Designing a minibinder for a winged helix-turn-helix regulator

How do you grip a surface where glycine, alanine, proline and valine lie among polar glutamines and charged arginines? A binder has to cover the nonpolar parts without stranding polar groups away from water. That was the problem at this site on a winged helix-turn-helix transcriptional regulator from Ideonella dechloratans. All structures here were computed, and every verdict on binding came from a predicted interface, not a measurement.

Target sequence: MPASPSPIDPDELGAALGELRGLLGRLQRRLRSQSELRQFNTAQVAVFHHLIRHEDATVAELAQVEHMRPQSMGAVVASLQALGLVQGRPDPGDGRKVLLSLTAAGRRAVHDSRASRDDWLLAAVSRLCSPQEQALLVQAVPLLARLADAED

Starting 67-residue minibinder: SEEEEREALRDYYPEEMFAAQRAINALLERRERRGDGDGGSEEDERLYRALIARAQVAFLAYVEYSQ

This is the structural model for those sequences.
């Protein structure tokens, strides 16, 4: 059994967490730049993420989630439609409503982006971090997950 | 009347979009059966782009007439 660690000084912990917040933002931007989705704007990426998580949505639902007017979200969706990445089908409950989903090409674009991003991160960690530092990163993952999943 | 015309357009644009999408899917299935990958004909590529544009126009109209 390892010895019980001494408590971190609250001031030192607070300072480290402040730096961590900034670094998380920088790292997220760097990871996004390695993605094939980097050519898409924020609203387009949000549509991809929503449709991956929820399979389908109406334009009204997307607009509500993203705090956009329906006409503005319609233009975002239409731009993805023009690229063959999003399609529509009839809502089973009301055939006049359009349910939006990713096409096979849209799902491939998201998958390839995730694979490219993950490949970059693994390569960067392998190049820049010692085995001990890699072990620390692995141990940190569940802690970060706990914070990310915390309810308000 | 204008109101009847607007209501008919609300029915029309979703169906126009769905028809274009069915044609897109049929074209993509033909490409897959032939094994043409990136080497499809110029005519097929023009048709694909035209069908995509039809679906986009129909969708934007649908959004406008649904508000």
């Amino acid at each position: 059994m390892p010895a019980s660690p001494s408590p971190i000084d609250p001031d030192e912990l607070g300072a480290a967490l402040g730096e961590l917040r900034g670094l998380l933002g920088r790292l997220q931007r760097r990871l996004r730049s390695q993605s094939e989705l980097r050519q898409f704007n924020t609203a387009q990426v949000a549509v991809f993420h929503h449709l991956i998580r929820h399979e389908d949505a109406t334009v009204a639902e997307l607009a509500q989630v993203e705090h956009m007017r329906p006409q503005s979200m319609g233009a975002v969706v239409a731009s993805l439609q023009a690229l063959g990445l999003v399609q529509g089908r009839p809502d089973p409950g009301d055939g006049r409503k359009v349910l939006l989903s990713l096409t096979a090409a849209g799902r491939r674009a998201v998958h390839d982006s995730r694979a490219s991003r993950d490949d970059w991160l693994l390569a960067a960690v392998s190049r820049l971090c010692s085995p001990q530092e890699q072990a620390l990163l692995v141990q940190a993952v569940p802690l970060l997950a706990r914070l990310a999943d915390a309810e308000d | 009347s204008e109101e009847e015309e607007r209501e008919a357009l609300r029915d029309y644009y979703p169906e126009e979009m769905f028809a274009a999408q069915r044609a897109i899917n049929a074209l993509l299935e033909r490409r897959e059966r032939r094994g043409d990958g990136d080497g499809g004909s110029e005519e097929d590529e023009r048709l694909y782009r035209a069908l995509i544009a039809r679906a986009q126009v129909a969708f934007l109209a649908y959004v406008e007439y649904s508000q």

The binder's first helix lay against the target's strands and the loop carrying target Arg96, while its second helix mainly covered the target helix from Pro70 to Ala82. Below, residues belong to the binder unless marked as the target's, and the parent sequence is the best design up to that round.

1. Glu7→His/Ala55→Arg/Phe59→Leu scored far below the starting design, which remained the parent sequence. The variant could not be placed reliably on the target. Previously, Glu7 had formed a salt bridge with target Arg96, Ala55 had grazed target Gln81, and Phe59 had rested in a patch including target Val59, Val77 and Leu100. Lost charge, crowding or poorer packing could each have contributed.

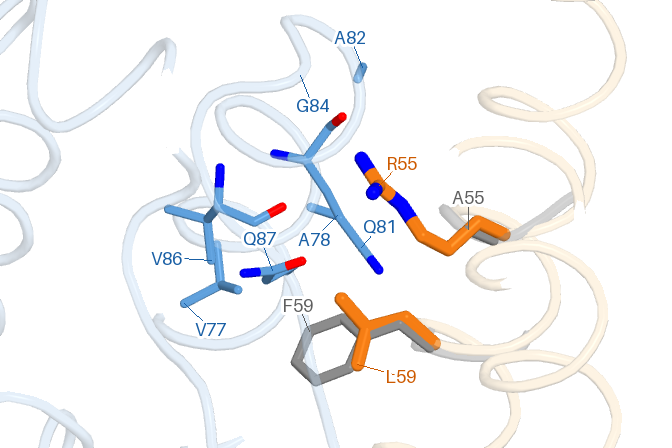
Phe59→Leu and Ala55→Arg overlaid on the parent's pose, with old side chains gray, new ones orange and target residues, including Val77 and Gln81, blue. In every panel, a dashed line is a polar contact in that particular model; the discussion ignores those that don't recur across predictions.

2. Pro14→Val/Ile52→Asn/Ala53→Arg was predicted to be advantageous, and all three were carried forward. Position 14 still touched target Arg96, position 52 still touched target Ala82, and position 53 had no steady partner either way. Elsewhere, Leu60 reached target Ala75 and Glu7 lost its salt bridge. Removing proline may have steadied the first helix, but the contacts singled out no mutation.

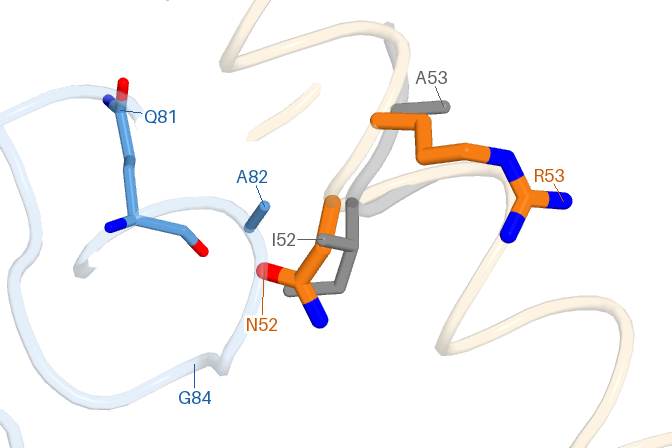
Ile52→Asn and Ala53→Arg, with target Gln81, Ala82 and Gly84.

3. With Met17→Tyr, computed binding went up, giving a new parent sequence. Methionine on the first helix had lain against target Gly88 and Val98. Tyrosine kept both, packed against target Gln81, and hydrogen-bonded to that glutamine and to the backbone of target Gly88. A ring tipped with a hydroxyl probably suited this mix of nonpolar surface and polar groups.

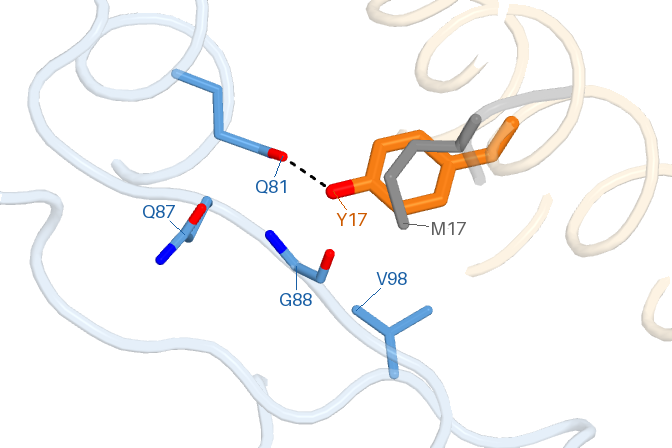
Met17→Tyr, with target Gln81, Gly88 and Val98.

4. Val63→Pro made the design much less likely to bind, by the model, and was dropped. Valine, late in the second helix, had covered target Val59 and Pro70, whereas the variant had no dependable bound arrangement. Proline lacks the backbone NH that a helix uses for hydrogen bonding, so it may have distorted this stretch.

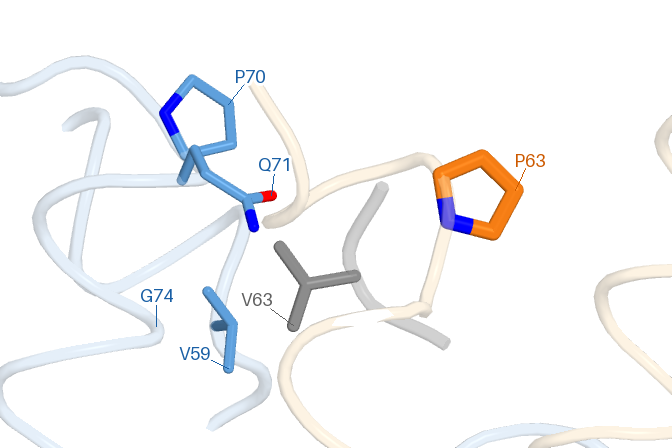
Val63→Pro overlaid on the parent's pose, with target Val59 and Pro70.

5. Tyr17→Asn was predicted to be severely damaging, so tyrosine stayed. Asparagine still hydrogen-bonded to target Gln81, but lost the ring's packing and the bond to the backbone of target Gly88. The glutamine bond alone was apparently no substitute for tyrosine's reach and bulk.

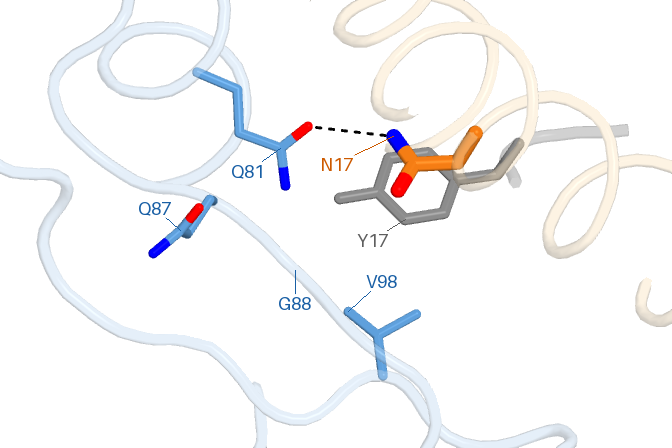
Tyr17→Asn, with target Gln81, Gly88 and Val98.

6. Leu47→Arg left computed binding about unchanged and was not adopted. Neither side chain at this second-helix position made lasting contact with the target, which probably explains why adding a charge mattered so little.

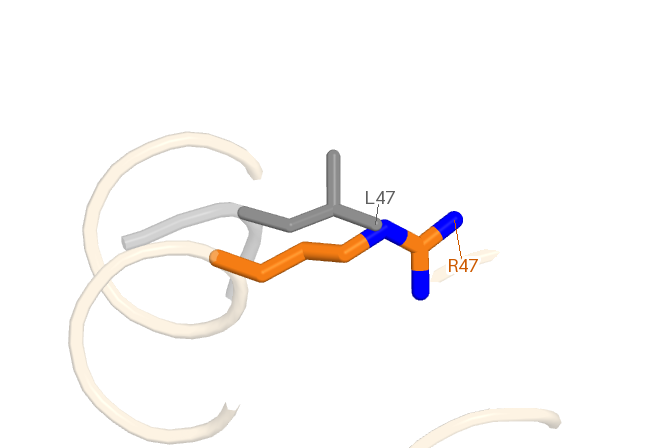
Leu47→Arg, with no target residue near enough to draw.

7. Val63→Ala scored below the parent sequence and was discarded. Alanine still touched target Val59 but fell short of target Pro70. Since alanine suits helices well, the likely cost was thinner coverage of this nonpolar patch, despite extra packing by Phe59 and Leu60.

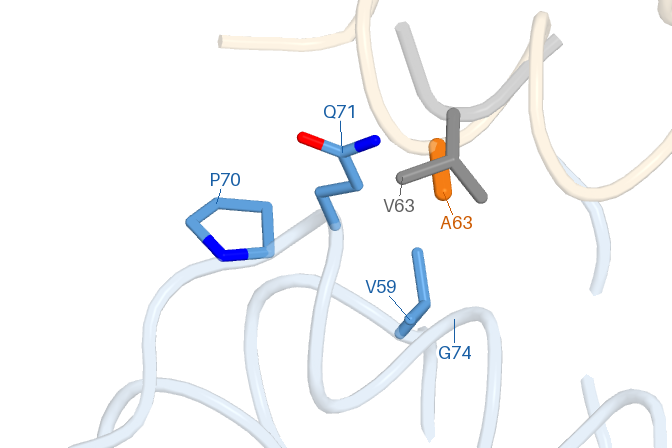
Val63→Ala, with target Val59, Pro70 and Gly74.

8. The Tyr17→Met/Phe59→Leu/Leu60→Tyr variant was predicted to bind far more weakly and was rejected. Methionine gave up the hydrogen bonds to target Gln81 and Gly88. Leu59 touched target Val77 and Ala78 but missed target Val59 and Leu100, while Tyr60 traded target Gly74 and Ala78 for target Gln71 and Ala75. Tyr62 also lost its bond to the backbone of target Val98. Round 3 made position 17 a plausible contributor, though the shares could not be separated.

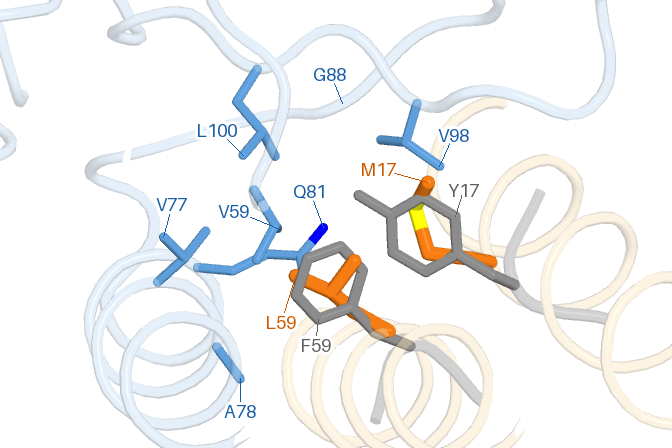
Phe59→Leu and Tyr17→Met, with target Val77, Gln81, Gly88 and Leu100.

9. Gln21→Thr scored above the parent sequence and was kept. Glutamine on the first helix had only brushed target Gln81, Gln87 and Gly88, whereas threonine settled against target Gln87. A shorter, less flexible side chain may have held that contact more easily.

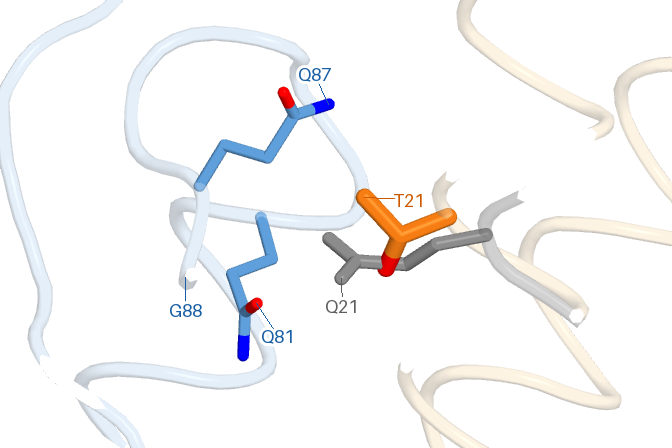
Gln21→Thr, with target Gln81, Gln87 and Gly88.

10. Phe18→Tyr was predicted to be tolerated, with no clear gain, so phenylalanine stayed. Both rings lay against target Arg89, Pro90 and Val98. The hydroxyl added a hydrogen bond to the backbone of target Gly95, and target Arg96 gained contact with Tyr62 while losing a salt bridge to Glu7, which had re-formed in the parent. These changes may have cancelled out.

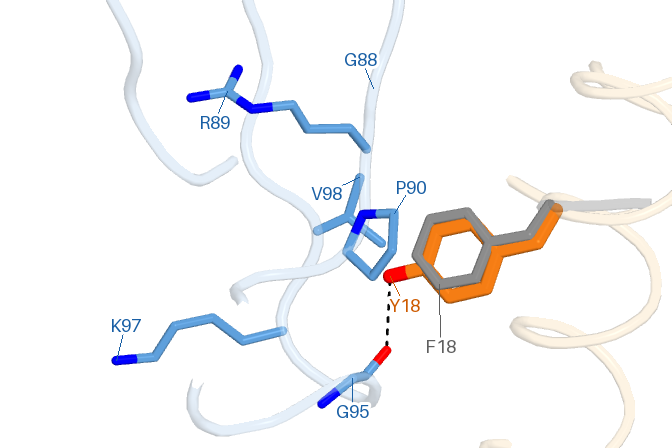
Phe18→Tyr, with target Arg89, Pro90, Gly95 and Val98.

11. Phe59→Leu, now alone, scored about level with the parent sequence and was not retained. Phenylalanine had spanned target Val59, Gly74, Val77, Val98 and Leu100, while leucine reached only target Val77 and Ala78. New hydrogen bonds from Thr21 to target Gln81 and from the Leu60 backbone to target Gln71 may have compensated. Leucine alone therefore seemed unlikely to explain rounds 1 and 8, although their parents differed.

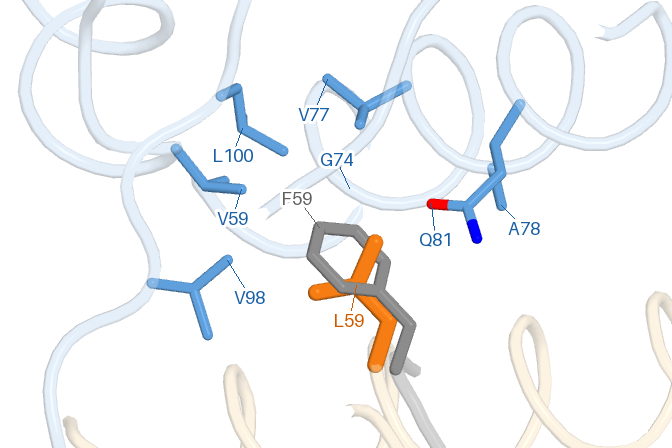
Phe59→Leu, with target Val59, Val77, Ala78 and Leu100.

12. With Phe59→Ile, computed binding went down, and the parent sequence stood. Isoleucine merely skimmed target Val77, Ala78 and Leu100, leaving the ring's patch poorly covered. Because leucine is the same size and was tolerated, shape was the likelier problem: isoleucine branches next to the backbone, restricting how it can lie on a helix.

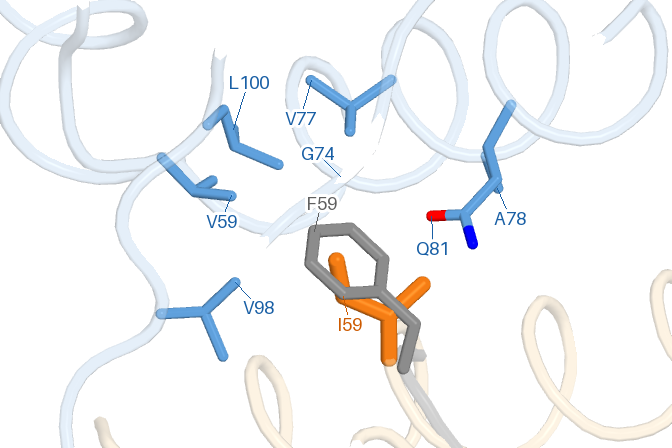
Phe59→Ile, with target Val77, Ala78 and Leu100.

13. Gln67→Arg was predicted to be neutral and was left out. The binder's last residue exchanged a glancing touch on target Pro70 for packing against target Gln71. A contact from a potentially mobile chain end probably counted for little.

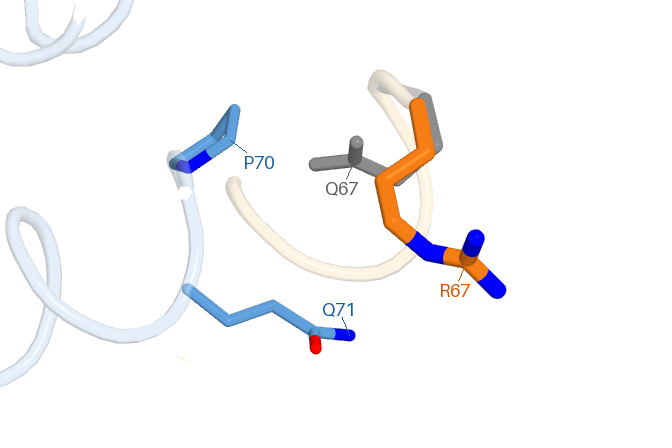
Gln67→Arg, with target Pro70 and Gln71.

14. The Gln56→Ala variant was predicted to bind more tightly and became the parent sequence. Glutamine had hardly engaged target Ala78, but alanine nestled against target Ala78, Gln81 and Ala82. Nearby, Ala55 packed against target Gln81 and Asn52 hydrogen-bonded to it. The small side chain probably let the helices approach more closely here, outweighing the contacts lost between Phe59 and target Gly74 and between Val63 and target Pro70.

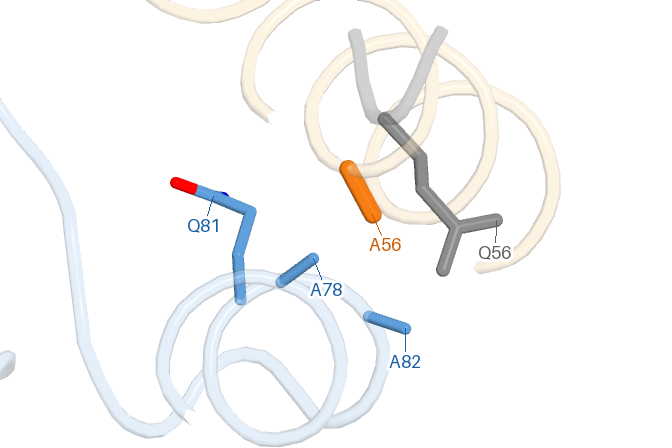
Gln56→Ala, with target Ala78, Gln81 and Ala82.

15. Asn52→Ile, a return to the starting residue, was predicted to be damaging and was dropped. Isoleucine still touched target Ala82 but could not supply the hydrogen bond to target Gln81, which also lost its packing with Ala55 and Ala56. In this parent, asparagine seemed to help hold that cluster together.

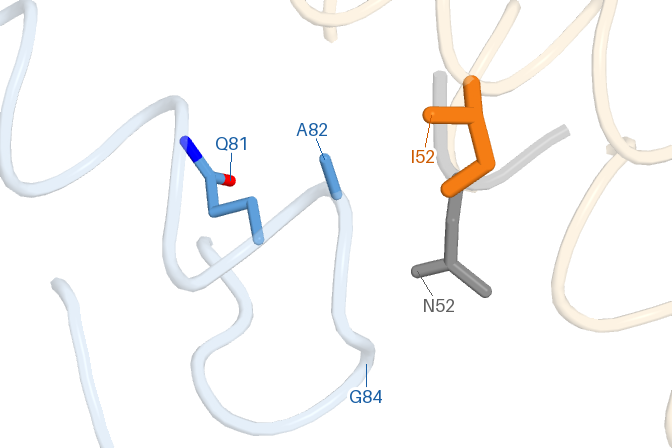
Asn52→Ile, with target Gln81, Ala82 and Gly84.

16. Asn52→Tyr scored below the parent sequence, so asparagine stayed. The ring reached target Ala82 and Gly84, but the hydrogen bond to target Gln81 disappeared, as did the packing of both alanines against that glutamine. As with isoleucine, extra bulk apparently could not replace a short, well-placed amide.

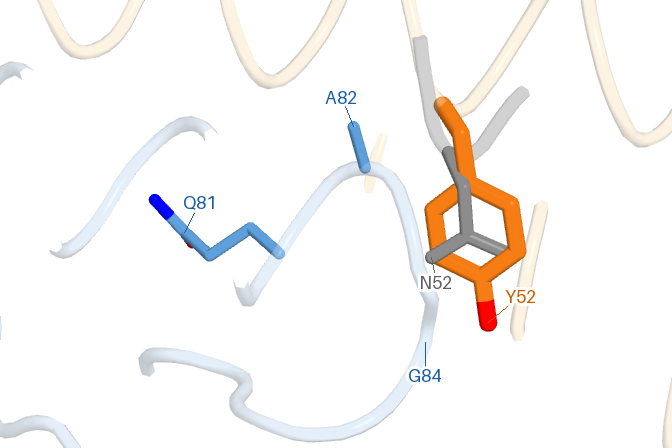
Asn52→Tyr, with target Gln81, Ala82 and Gly84.

The best design came from round 14 and scored far above the start, with a confidently predicted interface. It carried Pro14→Val/Met17→Tyr/Gln21→Thr/Ile52→Asn/Ala53→Arg/Gln56→Ala.

Final sequence: SEEEEREALRDYYVEEYFAATRAINALLERRERRGDGDGGSEEDERLYRALNRRAAVAFLAYVEYSQ

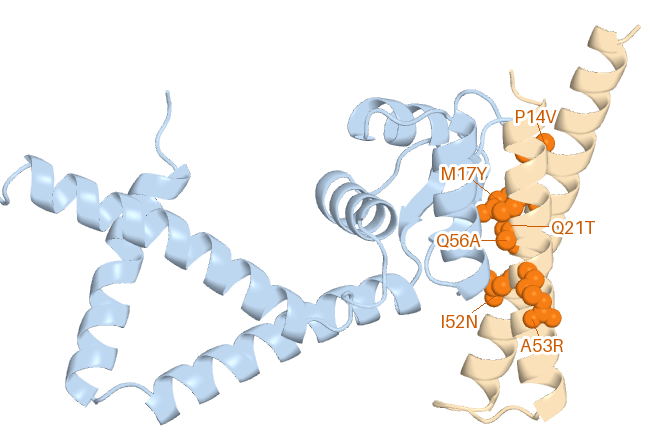
The whole final complex, with the target pale blue, the binder pale orange and side chains that differ from the start as orange spheres.

On the first helix, the predictions favor tyrosine at 17, bridging target Gln81 and the Gly88 backbone, an aromatic ring at 18 over target Pro90, and a compact threonine at 21 against target Gln87. On the second, they favor asparagine at 52 to bond with target Gln81, alanine at 56 where the helices meet, phenylalanine or leucine at 59 against target Val77, and valine at 63 against target Val59. Salt bridges from Glu7 and Asp11 to target Arg96, and hydrogen bonds from Tyr62 to the target backbone, completed the modelled interface, although those residues were never mutated alone.

The predictions argue against shrinking 17 or 63, putting proline at 63 or isoleucine at 59, and replacing the amide at 52 with a bulkier, more hydrophobic group. They favor close fit and hydrogen bonds backed by packing, especially around target Gln81.